The target is the YjcQ protein from Bacillota: MNDNFKCIYKILRTLEKAMDCPEFDLAQIDHNTLEISKERWARYLEMMADIGYIKGIRVYEDVTGGTVVDNQGIRITLKGLEYLSENTIMQRMYKTAKGIKEITPGL

The starting binder is a nanobody: EVQLVESGGGQVETGGSLRLSCQASGSTDSINFEAWFRQRPGKEREFVATIYIKTGKTTYGSSVKGRFTISRDNAKSTVYLQMNSLKPEDTAVYYCYAADFTDDSWGQGTQVTVSS

Here is the predicted structure of the unmutated complex.
Amino acid sequence: MNDNFKCIYKILRTLEKAMDCPEFDLAQIDHNTLEISKERWARYLEMMADIGYIKGIRVYEDVTGGTVVDNQGIRITLKGLEYLSENTIMQRMYKTAKGIKEITPGL
Amino acid sequence: EVQLVESGGGQVETGGSLRLSCQASGSTDSINFEAWFRQRPGKEREFVATIYIKTGKTTYGSSVKGRFTISRDNAKSTVYLQMNSLKPEDTAVYYCYAADFTDDSWGQGTQVTVSS
């Protein structure tokens, strides 16, 4: 998995795991935590919002030309969950090939 | 991978207090947030409280807000749930939960019983 989709996967997995928790704290997946530039991070969020993987986030440039990430209650969508489901299947196939027993989700 | 071990459950009278502990071990530096959930008899598992590690921000379920407090000792990788003004409806198995970017972990659960 290349670095772009690895970051996207981390963002979506964290949001999915926090689905039962109210008021997700964006700092947990910010550019410092992910160890990427702010501009790259904002681009990932914008792309995921545009394609409908997440909602409750707005990315724009302010009057000074600075990039703003406005958190209006970021959350994962059903489309984002479908993306994770496809990647979870691939992860299970990889773990099985390495001899690691997959214990979810049917357990 | 992270392993979680709860302790501190038990029996207490209505109006009493208990403090639950959850010790994390393993890859604890990567944890994004920790939470407490509970399962009351005949009910589905429900959210109790969350602590977000980077900021210390906490959130609570409506039925426990004002009575329960979640906190974390970062040096010990231990999260606590201080439960005050306990009611019989707080009787449940309490589960500790931790998540990082890729994985999550559940504790085994600890029983809390609040007598009338």
């Amino acid at each position: 998995m290349n670095d772009n989709f690895k970051c996207i996967y981390k963002i979506l997995r964290t949001l999915e795991k926090a689905m039962d928790c109210p008021e997700f704290d964006l700092a947990q997946i910010d550019h410092n935590t992910l160890e990427i530039s702010k501009e790259r991070w904002a681009r990932y969020l914008e792309m995921m919002a545009d394609i409908g993987y997440i909602k409750g986030i707005r990315v724009y440039e302010d009057v000074t030309g600075g990039t703003v990430v406005d958190n209006q209650g970021i959350r994962i969508t059903l489309k984002g969950l479908e993306y994770l489901s496809e990647n979870t299947i691939m992860q299970r196939m990889y773990k099985t090939a390495k001899g690691i027993k997959e214990i979810t989700p049917g357990l | 991978e992270v392993q979680l071990v709860e302790s501190g459950g038990g029996q207490v009278e209505t109006g009493g207090s208990l403090r639950l502990s959850c010790q994390a071990s393993g890859s604890t530096d990567s944890i994004n947030f920790e939470a407490w959930f509970r399962q009351r008899p005949g009910k589905e598992r429900e959210f109790v409280a969350t602590i977000y590690i980077k900021t210390g921000k906490t959130t609570y379920g409506s039925s426990v807000k004002g009575r329960f407090t979640i906190s974390r000792d970062n040096a010990k990788s231990t999260v606590y749930l201080q439960m005050n003004s306990l009611k019989p409806e707080d009787t449940a198995v309490y589960y500790c939960y931790a998540a990082d970017f890729t994985d999550d972990s559940w504790g085994q659960g600890t029983q809390v019983t609040v007598s009338s």

The site comprises a target helix bearing K10, R13 and K17, an acidic loop from D20 to D25, and a helical stretch including Q28, T33 and L34. The nanobody's CDR2 lies along the loop and reaches Q28, while its framework residues F37 and F47 meet the loop's beginning. Binder F33 in CDR1 rests on target K17, A18 and C21, and CDR3 touches both helical regions. Residues are numbered sequentially along each chain, without an antibody numbering scheme.

Every structure and binding effect described here is predicted by computation, not measured.

## Candidate 1

K54E is predicted to weaken binding greatly. Binder K54 in CDR2 lies against target Q28 and T33, and with glutamate there the nanobody has no reliable placement. A shorter, negative side chain may be a poor match so near the acidic loop.

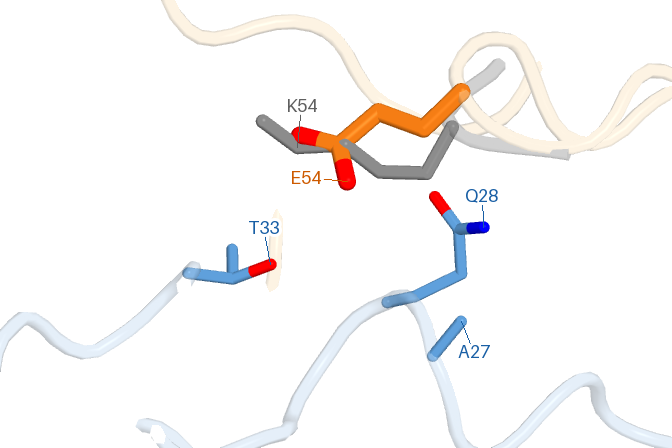
K54E is overlaid on the earlier pose, with the old side chain gray, the new one orange, and target A27, Q28 and T33 blue. The close-ups each come from a single predicted structure, whose polar contacts are dashed; a bond that most other predictions lack is treated as absent in the text.

## Candidate 2

T50I, K54Y and Y97D together rank far below the starting design. Originally, binder T50 touches target C21, K54 meets target Q28 and T33, and Y97 grazes target K17. The candidate yields no dependable complex, so the cause cannot be located.

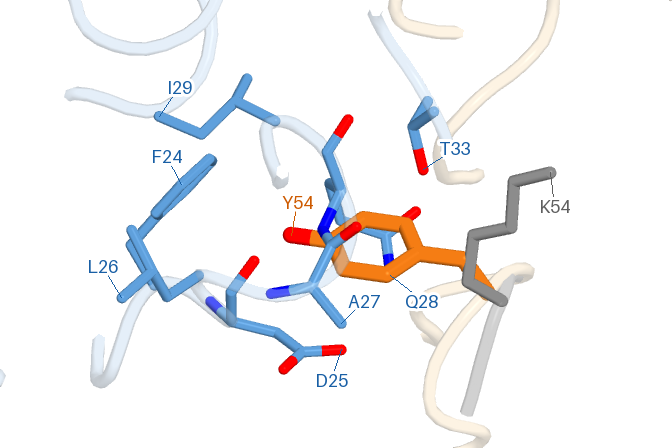
K54Y is superimposed on the earlier pose near target D25, A27, Q28 and T33.

## Candidate 3

D104E is expected to hurt. Binder D104 in CDR3 forms a salt bridge with target K17, whereas glutamate touches that lysine without pairing with its charge. Binder F33 also loses target C21, although hydrogen bonds involving backbone appear elsewhere. The extra methylene probably puts the carboxylate out of position.

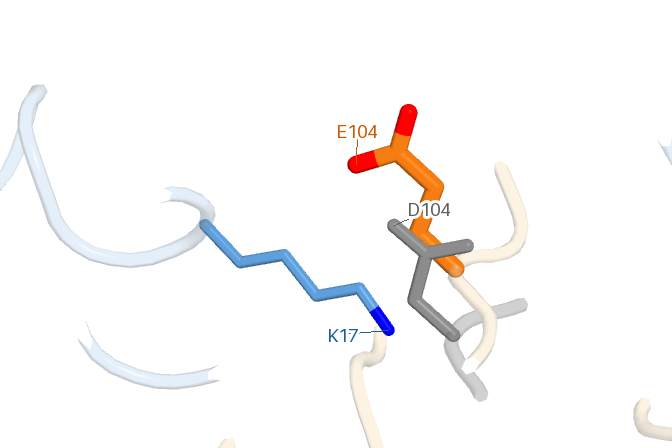
D104E is shown beside target K17.

## Candidate 4

The calculation strongly disfavors F101Y. The ring of binder F101 sits among target K10, T33 and L34, and adding just a hydroxyl leaves the binding mode uncertain. This niche may lack either the room or a hydrogen-bond partner for a polar tip.

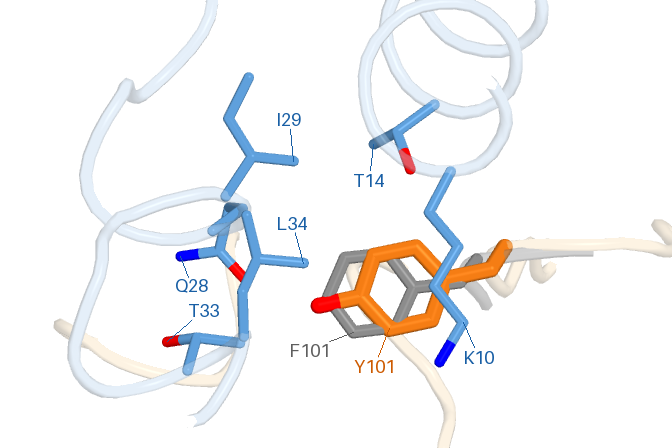
F101Y appears among target K10, T14, I29, T33 and L34.

## Candidate 5

T50V, D100T and D103N rank higher, and all three enter the working design. Binder V50 keeps the contact with target C21 while replacing a hydroxyl with a methyl, plausibly a better neighbor for cysteine. The two CDR3 changes remove negative charges from positions that only skim the target, before and after. Elsewhere, binder Y52 gains a hydrogen bond to the target E23 backbone and binder K57 a salt bridge to target D25, while binder F33 loses target C21. No single change can be credited.

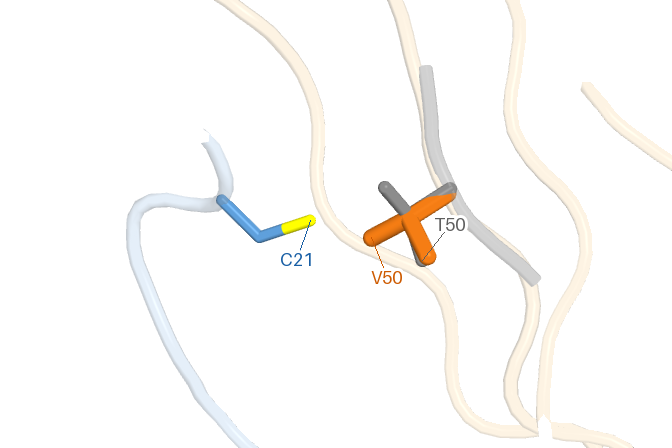
T50V is shown beside target C21.

## Candidate 6

Combining Y52N, K57R and N103V is predicted to be highly deleterious. In the working design, Y52 bonds to the target E23 backbone and covers F24, D25 and Q28; binder K57 pairs with target D25, and binder N103 is peripheral. No credible arrangement emerges for the candidate. Loss of the tyrosine's broad contact is a likely contributor.

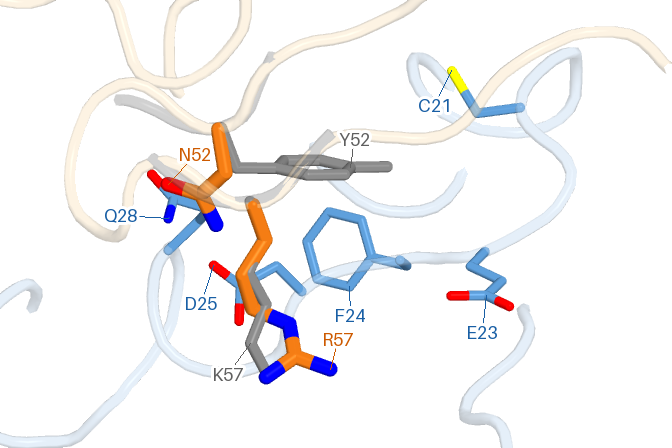
Y52N and K57R are overlaid on the earlier pose near target E23, F24, D25 and Q28.

## Candidate 7

I53S is predicted to strengthen binding and is carried forward. Isoleucine at this CDR2 position scarcely reaches target Q28, but serine makes a hydrogen bond to it. A small polar group seems to suit the glutamine better than an underused hydrocarbon, even though binder K54 gives up a salt bridge with target D30.

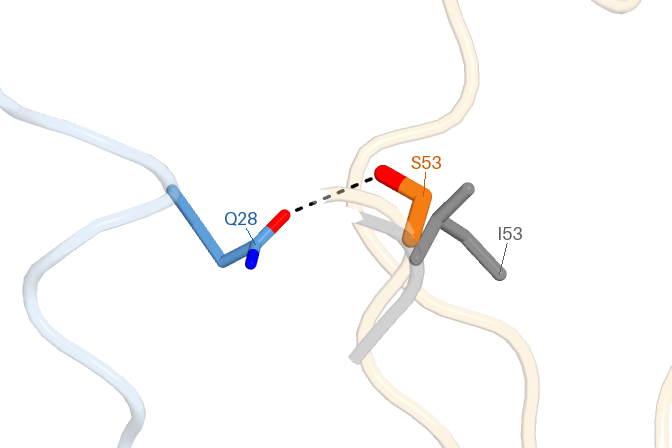
I53S appears next to target Q28.

## Candidate 8

With Y52I, F101S and T102D, the design ranks much lower and cannot be placed with confidence. The changes remove one binder ring from the target loop and another from the K10, T33 and L34 niche, and put a charge where binder T102 touches target Y9. The lost aromatic surface probably matters, though the effects are not separated.

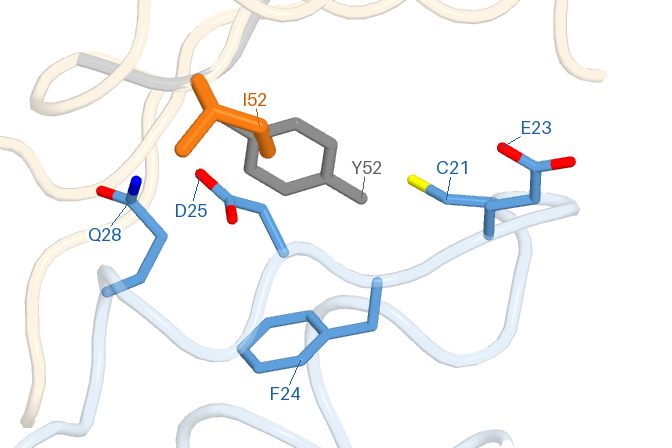
Y52I is laid onto the earlier pose by target E23, F24, D25 and Q28.

## Candidate 9

F33L, Y52W and T55L are expected to hurt considerably. Beforehand, binder F33 rests on target K17 and A18, Y52 bonds to the target backbone, and T55 bonds to target D25. Afterward there is no trustworthy geometry. Both CDR2 hydroxyls are gone, and a larger ring and a leucine may be unable to replace them.

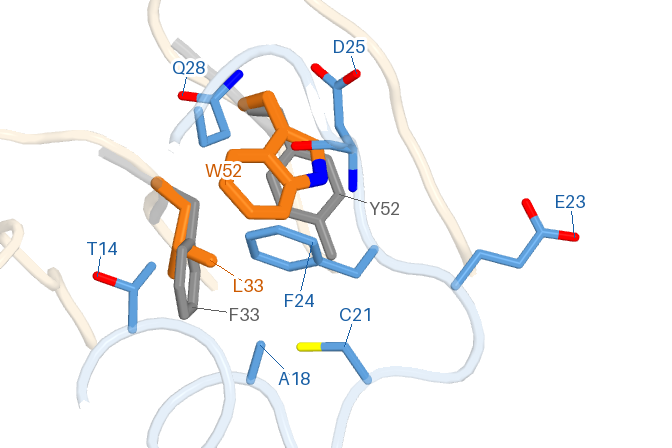
Y52W and F33L are overlaid on the earlier pose near target A18, C21, E23 and F24.

## Candidate 10

The set N32L, A99I and D104T is heavily disfavored by the calculation. Binder position 32 stays marginal and I99 still meets target K17, but T104 all but leaves that lysine. Binder F33 shifts from target K17 toward C21 and F24, while binder F47 and V50 lose target D20 and C21, respectively. A new hydrogen bond from binder T59 to target E23 does not compensate. Disturbed packing around K17 and loss of the nearby acid are both plausible causes.

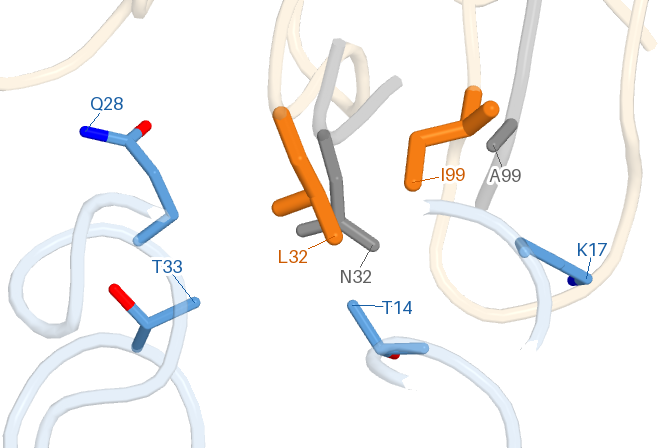
N32L and A99I are shown with target T14, K17, Q28 and T33.

## Candidate 11

S53L, K54R and Y97W are predicted to be roughly neutral, and the working design stands. Binder L53 loses serine's hydrogen bond to target Q28. Binder R54 keeps its backbone bond to that glutamine and adds a hydrogen bond to target T33, while the larger W97 now lies against target K17 and C21. Gains and losses appear to cancel.

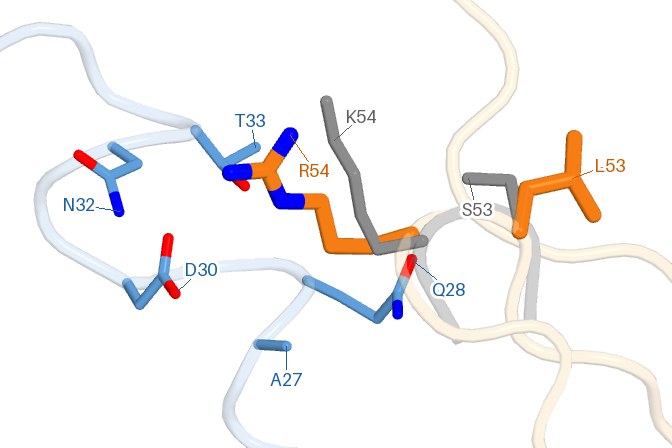
K54R and S53L appear near target A27, Q28, D30 and T33.

## Candidate 12

A large predicted loss of binding follows F33P, S53N and T102G. The replaced binder residues contact target K17 and A18, Q28, and Y9, respectively, and the candidate has no well-defined placement. Proline restricts a backbone and glycine loosens it, so altered loop shapes may compound the loss of the ring.

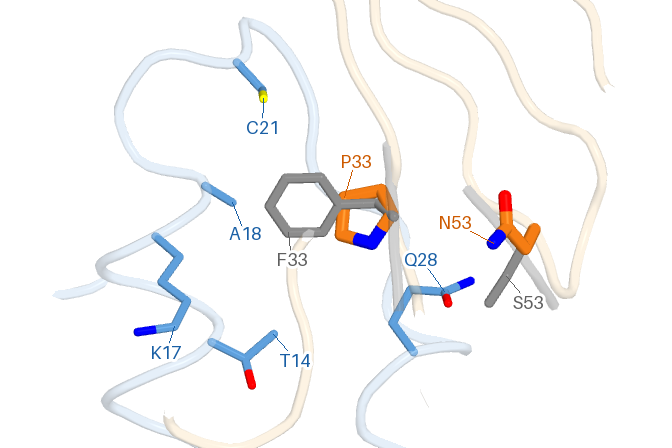
F33P and S53N are superimposed on the earlier pose near target K17, A18 and Q28.

## Candidate 13

Y52N alone ranks far lower, with no reliable complex. Asparagine is polar, but is probably too short to bond to the target E23 backbone while covering F24, D25 and Q28. Here the tyrosine's importance is isolated, which suggests that its loss could also account for candidate 6.

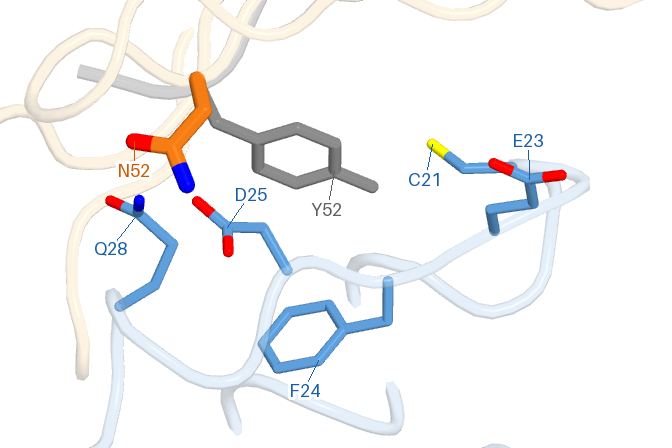
Y52N is laid onto the earlier pose beside target E23, F24, D25 and Q28.

## Candidate 14

Together, S53T, A99D and T100W are predicted to be very deleterious. Binder T53 bonds to target Q28 through backbone, D99 largely loses alanine's contact with target K17, and W100 finds no consistent partner. Binder F101 also loses target L34, although binder D104 regains its salt bridge to target K17. The lysine may prefer a nonpolar neighbor at position 99, with its charge met elsewhere.

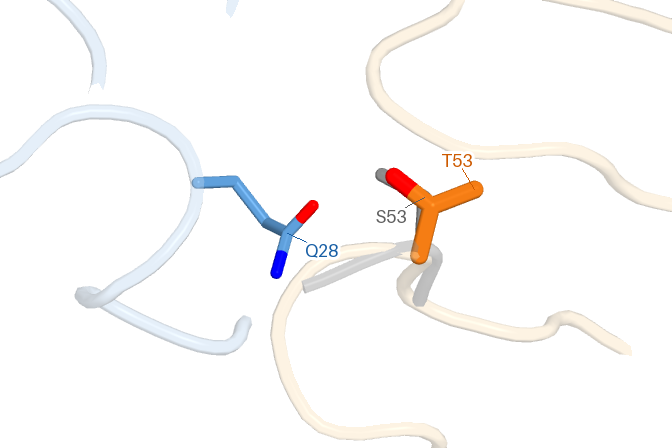
S53T is shown beside target Q28.

## Candidate 15

The reversion N103D ranks about level with the working design and is not kept. Either binder residue only brushes target K17. Binder D104 gains a salt bridge to that lysine, while Y52 loses its bond to the target E23 backbone. The gain in candidate 5 therefore more likely comes from T50V, D100T or both.

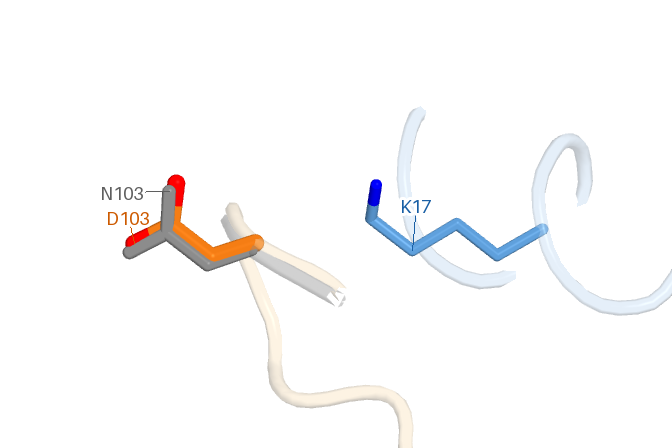
N103D appears near target K17.

## Candidate 16

T59V, Y97F and A99V are favored by the calculation and join the working design. Binder V59 extends its contact from target P22 to E23, V99 stays against target K17, and F97 remains at that lysine's fringe. Binder Y52 and K57 also settle against target E23, and binder T100 gains a backbone hydrogen bond to target R13. Modest additions of nonpolar surface may improve the fit, but the credit belongs to the group.

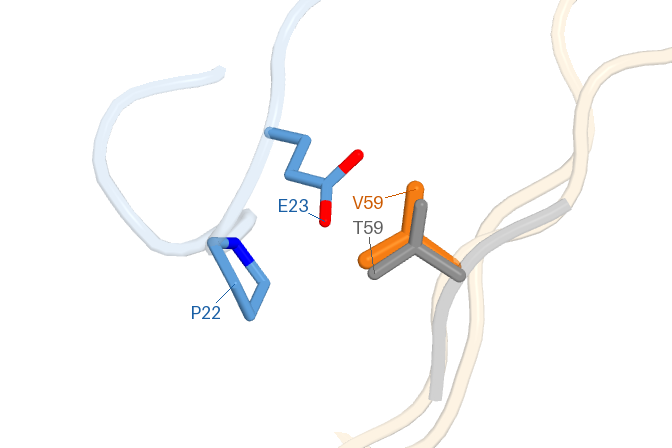
T59V is shown with target P22 and E23.

## Candidate 17

F33S, F101V and D104E are expected to weaken binding sharply, and no convincing complex results. The changes strip binder rings from target K17 and A18 and from the K10, T33 and L34 niche. They also lengthen binder D104, which now forms salt bridges with target R13 and K17. That change is already unfavorable alone in candidate 3, and the missing rings probably add to the cost.

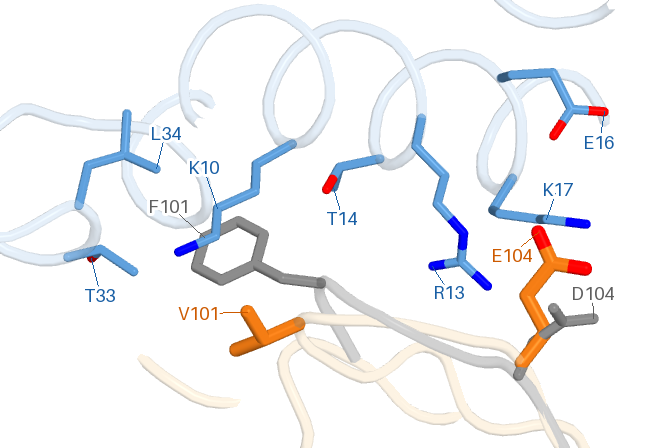
F101V and D104E are overlaid on the earlier pose near target K10, R13, K17 and L34.

## Candidate 18

The combination Y52E, T100S and F101M ranks far lower, and its geometry is uncertain. In the working design, Y52 covers the target loop, T100 and F101 make backbone bonds to target R13, and F101 fills its niche. Glutamate may be repelled by target E23 and D25, and flexible methionine may substitute poorly for a flat ring.

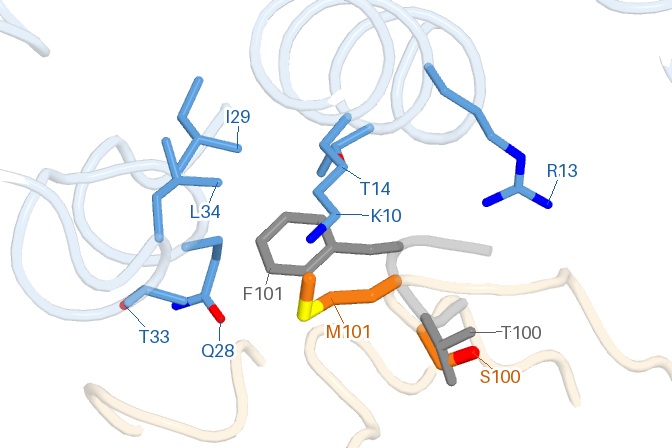
F101M and T100S are laid onto the earlier pose by target K10, R13, T33 and L34.

## Candidate 19

The calculation strongly disfavors N32Y, S53N and K57E. Binder N32 has only glancing contacts, but S53 bonds to target Q28 and K57 forms a salt bridge with target E23. The candidate cannot be positioned reliably. Reversing a charge opposite the acidic loop is a reasonable, though untested, explanation.

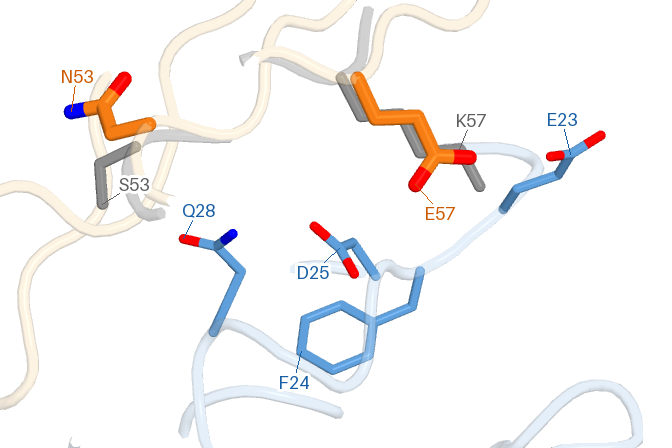
K57E and S53N appear with target E23, F24, D25 and Q28.

## What the target asks of a binder

The best design overall is candidate 16, which ranks far above the start and carries T50V, I53S, T59V, Y97F, A99V, D100T and D103N.

Its sequence is: EVQLVESGGGQVETGGSLRLSCQASGSTDSINFEAWFRQRPGKEREFVAVIYSKTGKTVYGSSVKGRFTISRDNAKSTVYLQMNSLKPEDTAVYYCFAVTFTNDSWGQGTQVTVSS

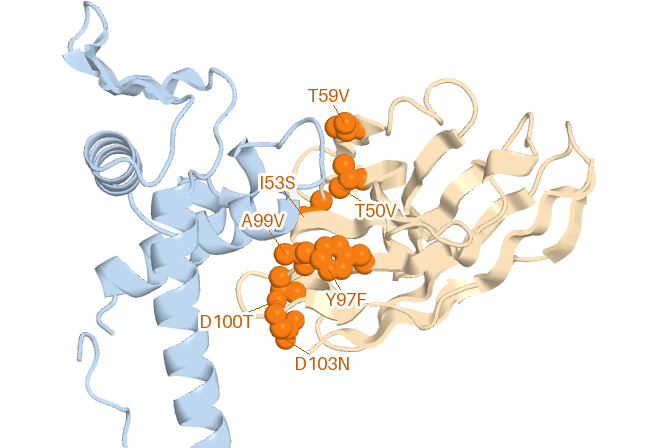
The final complex shows the target in pale blue and the binder in pale orange, with side chains that differ from the start as orange spheres.

The predictions favor two aromatic anchors on the binder, each supported by a single change: tyrosine at 52, bonding to the backbone of the target loop while covering it, and phenylalanine at 101, against target K10, T33 and L34. Binder F33, F37 and F47 extend the interface from target K17 to P22, though none is tested alone.

In CDR2, the favored pattern is serine at 53 for target Q28, threonine at 55 for target D25, and positive side chains at 54 and 57. Valines at binder positions 50, 59 and 99 suit target C21, P22 and K17, respectively, although their support comes from combined changes. Aspartate at binder position 104 meets the charges of target R13 and K17.

The calculations argue most directly against exchanging the ring at 52 for a short amide, adding a hydroxyl at 101, making 54 acidic or lengthening the acid at 104. Less directly, they discourage acids at 57 and 99 and removal of the ring at 33. The predicted gains come from keeping the anchors and making small adjustments around them.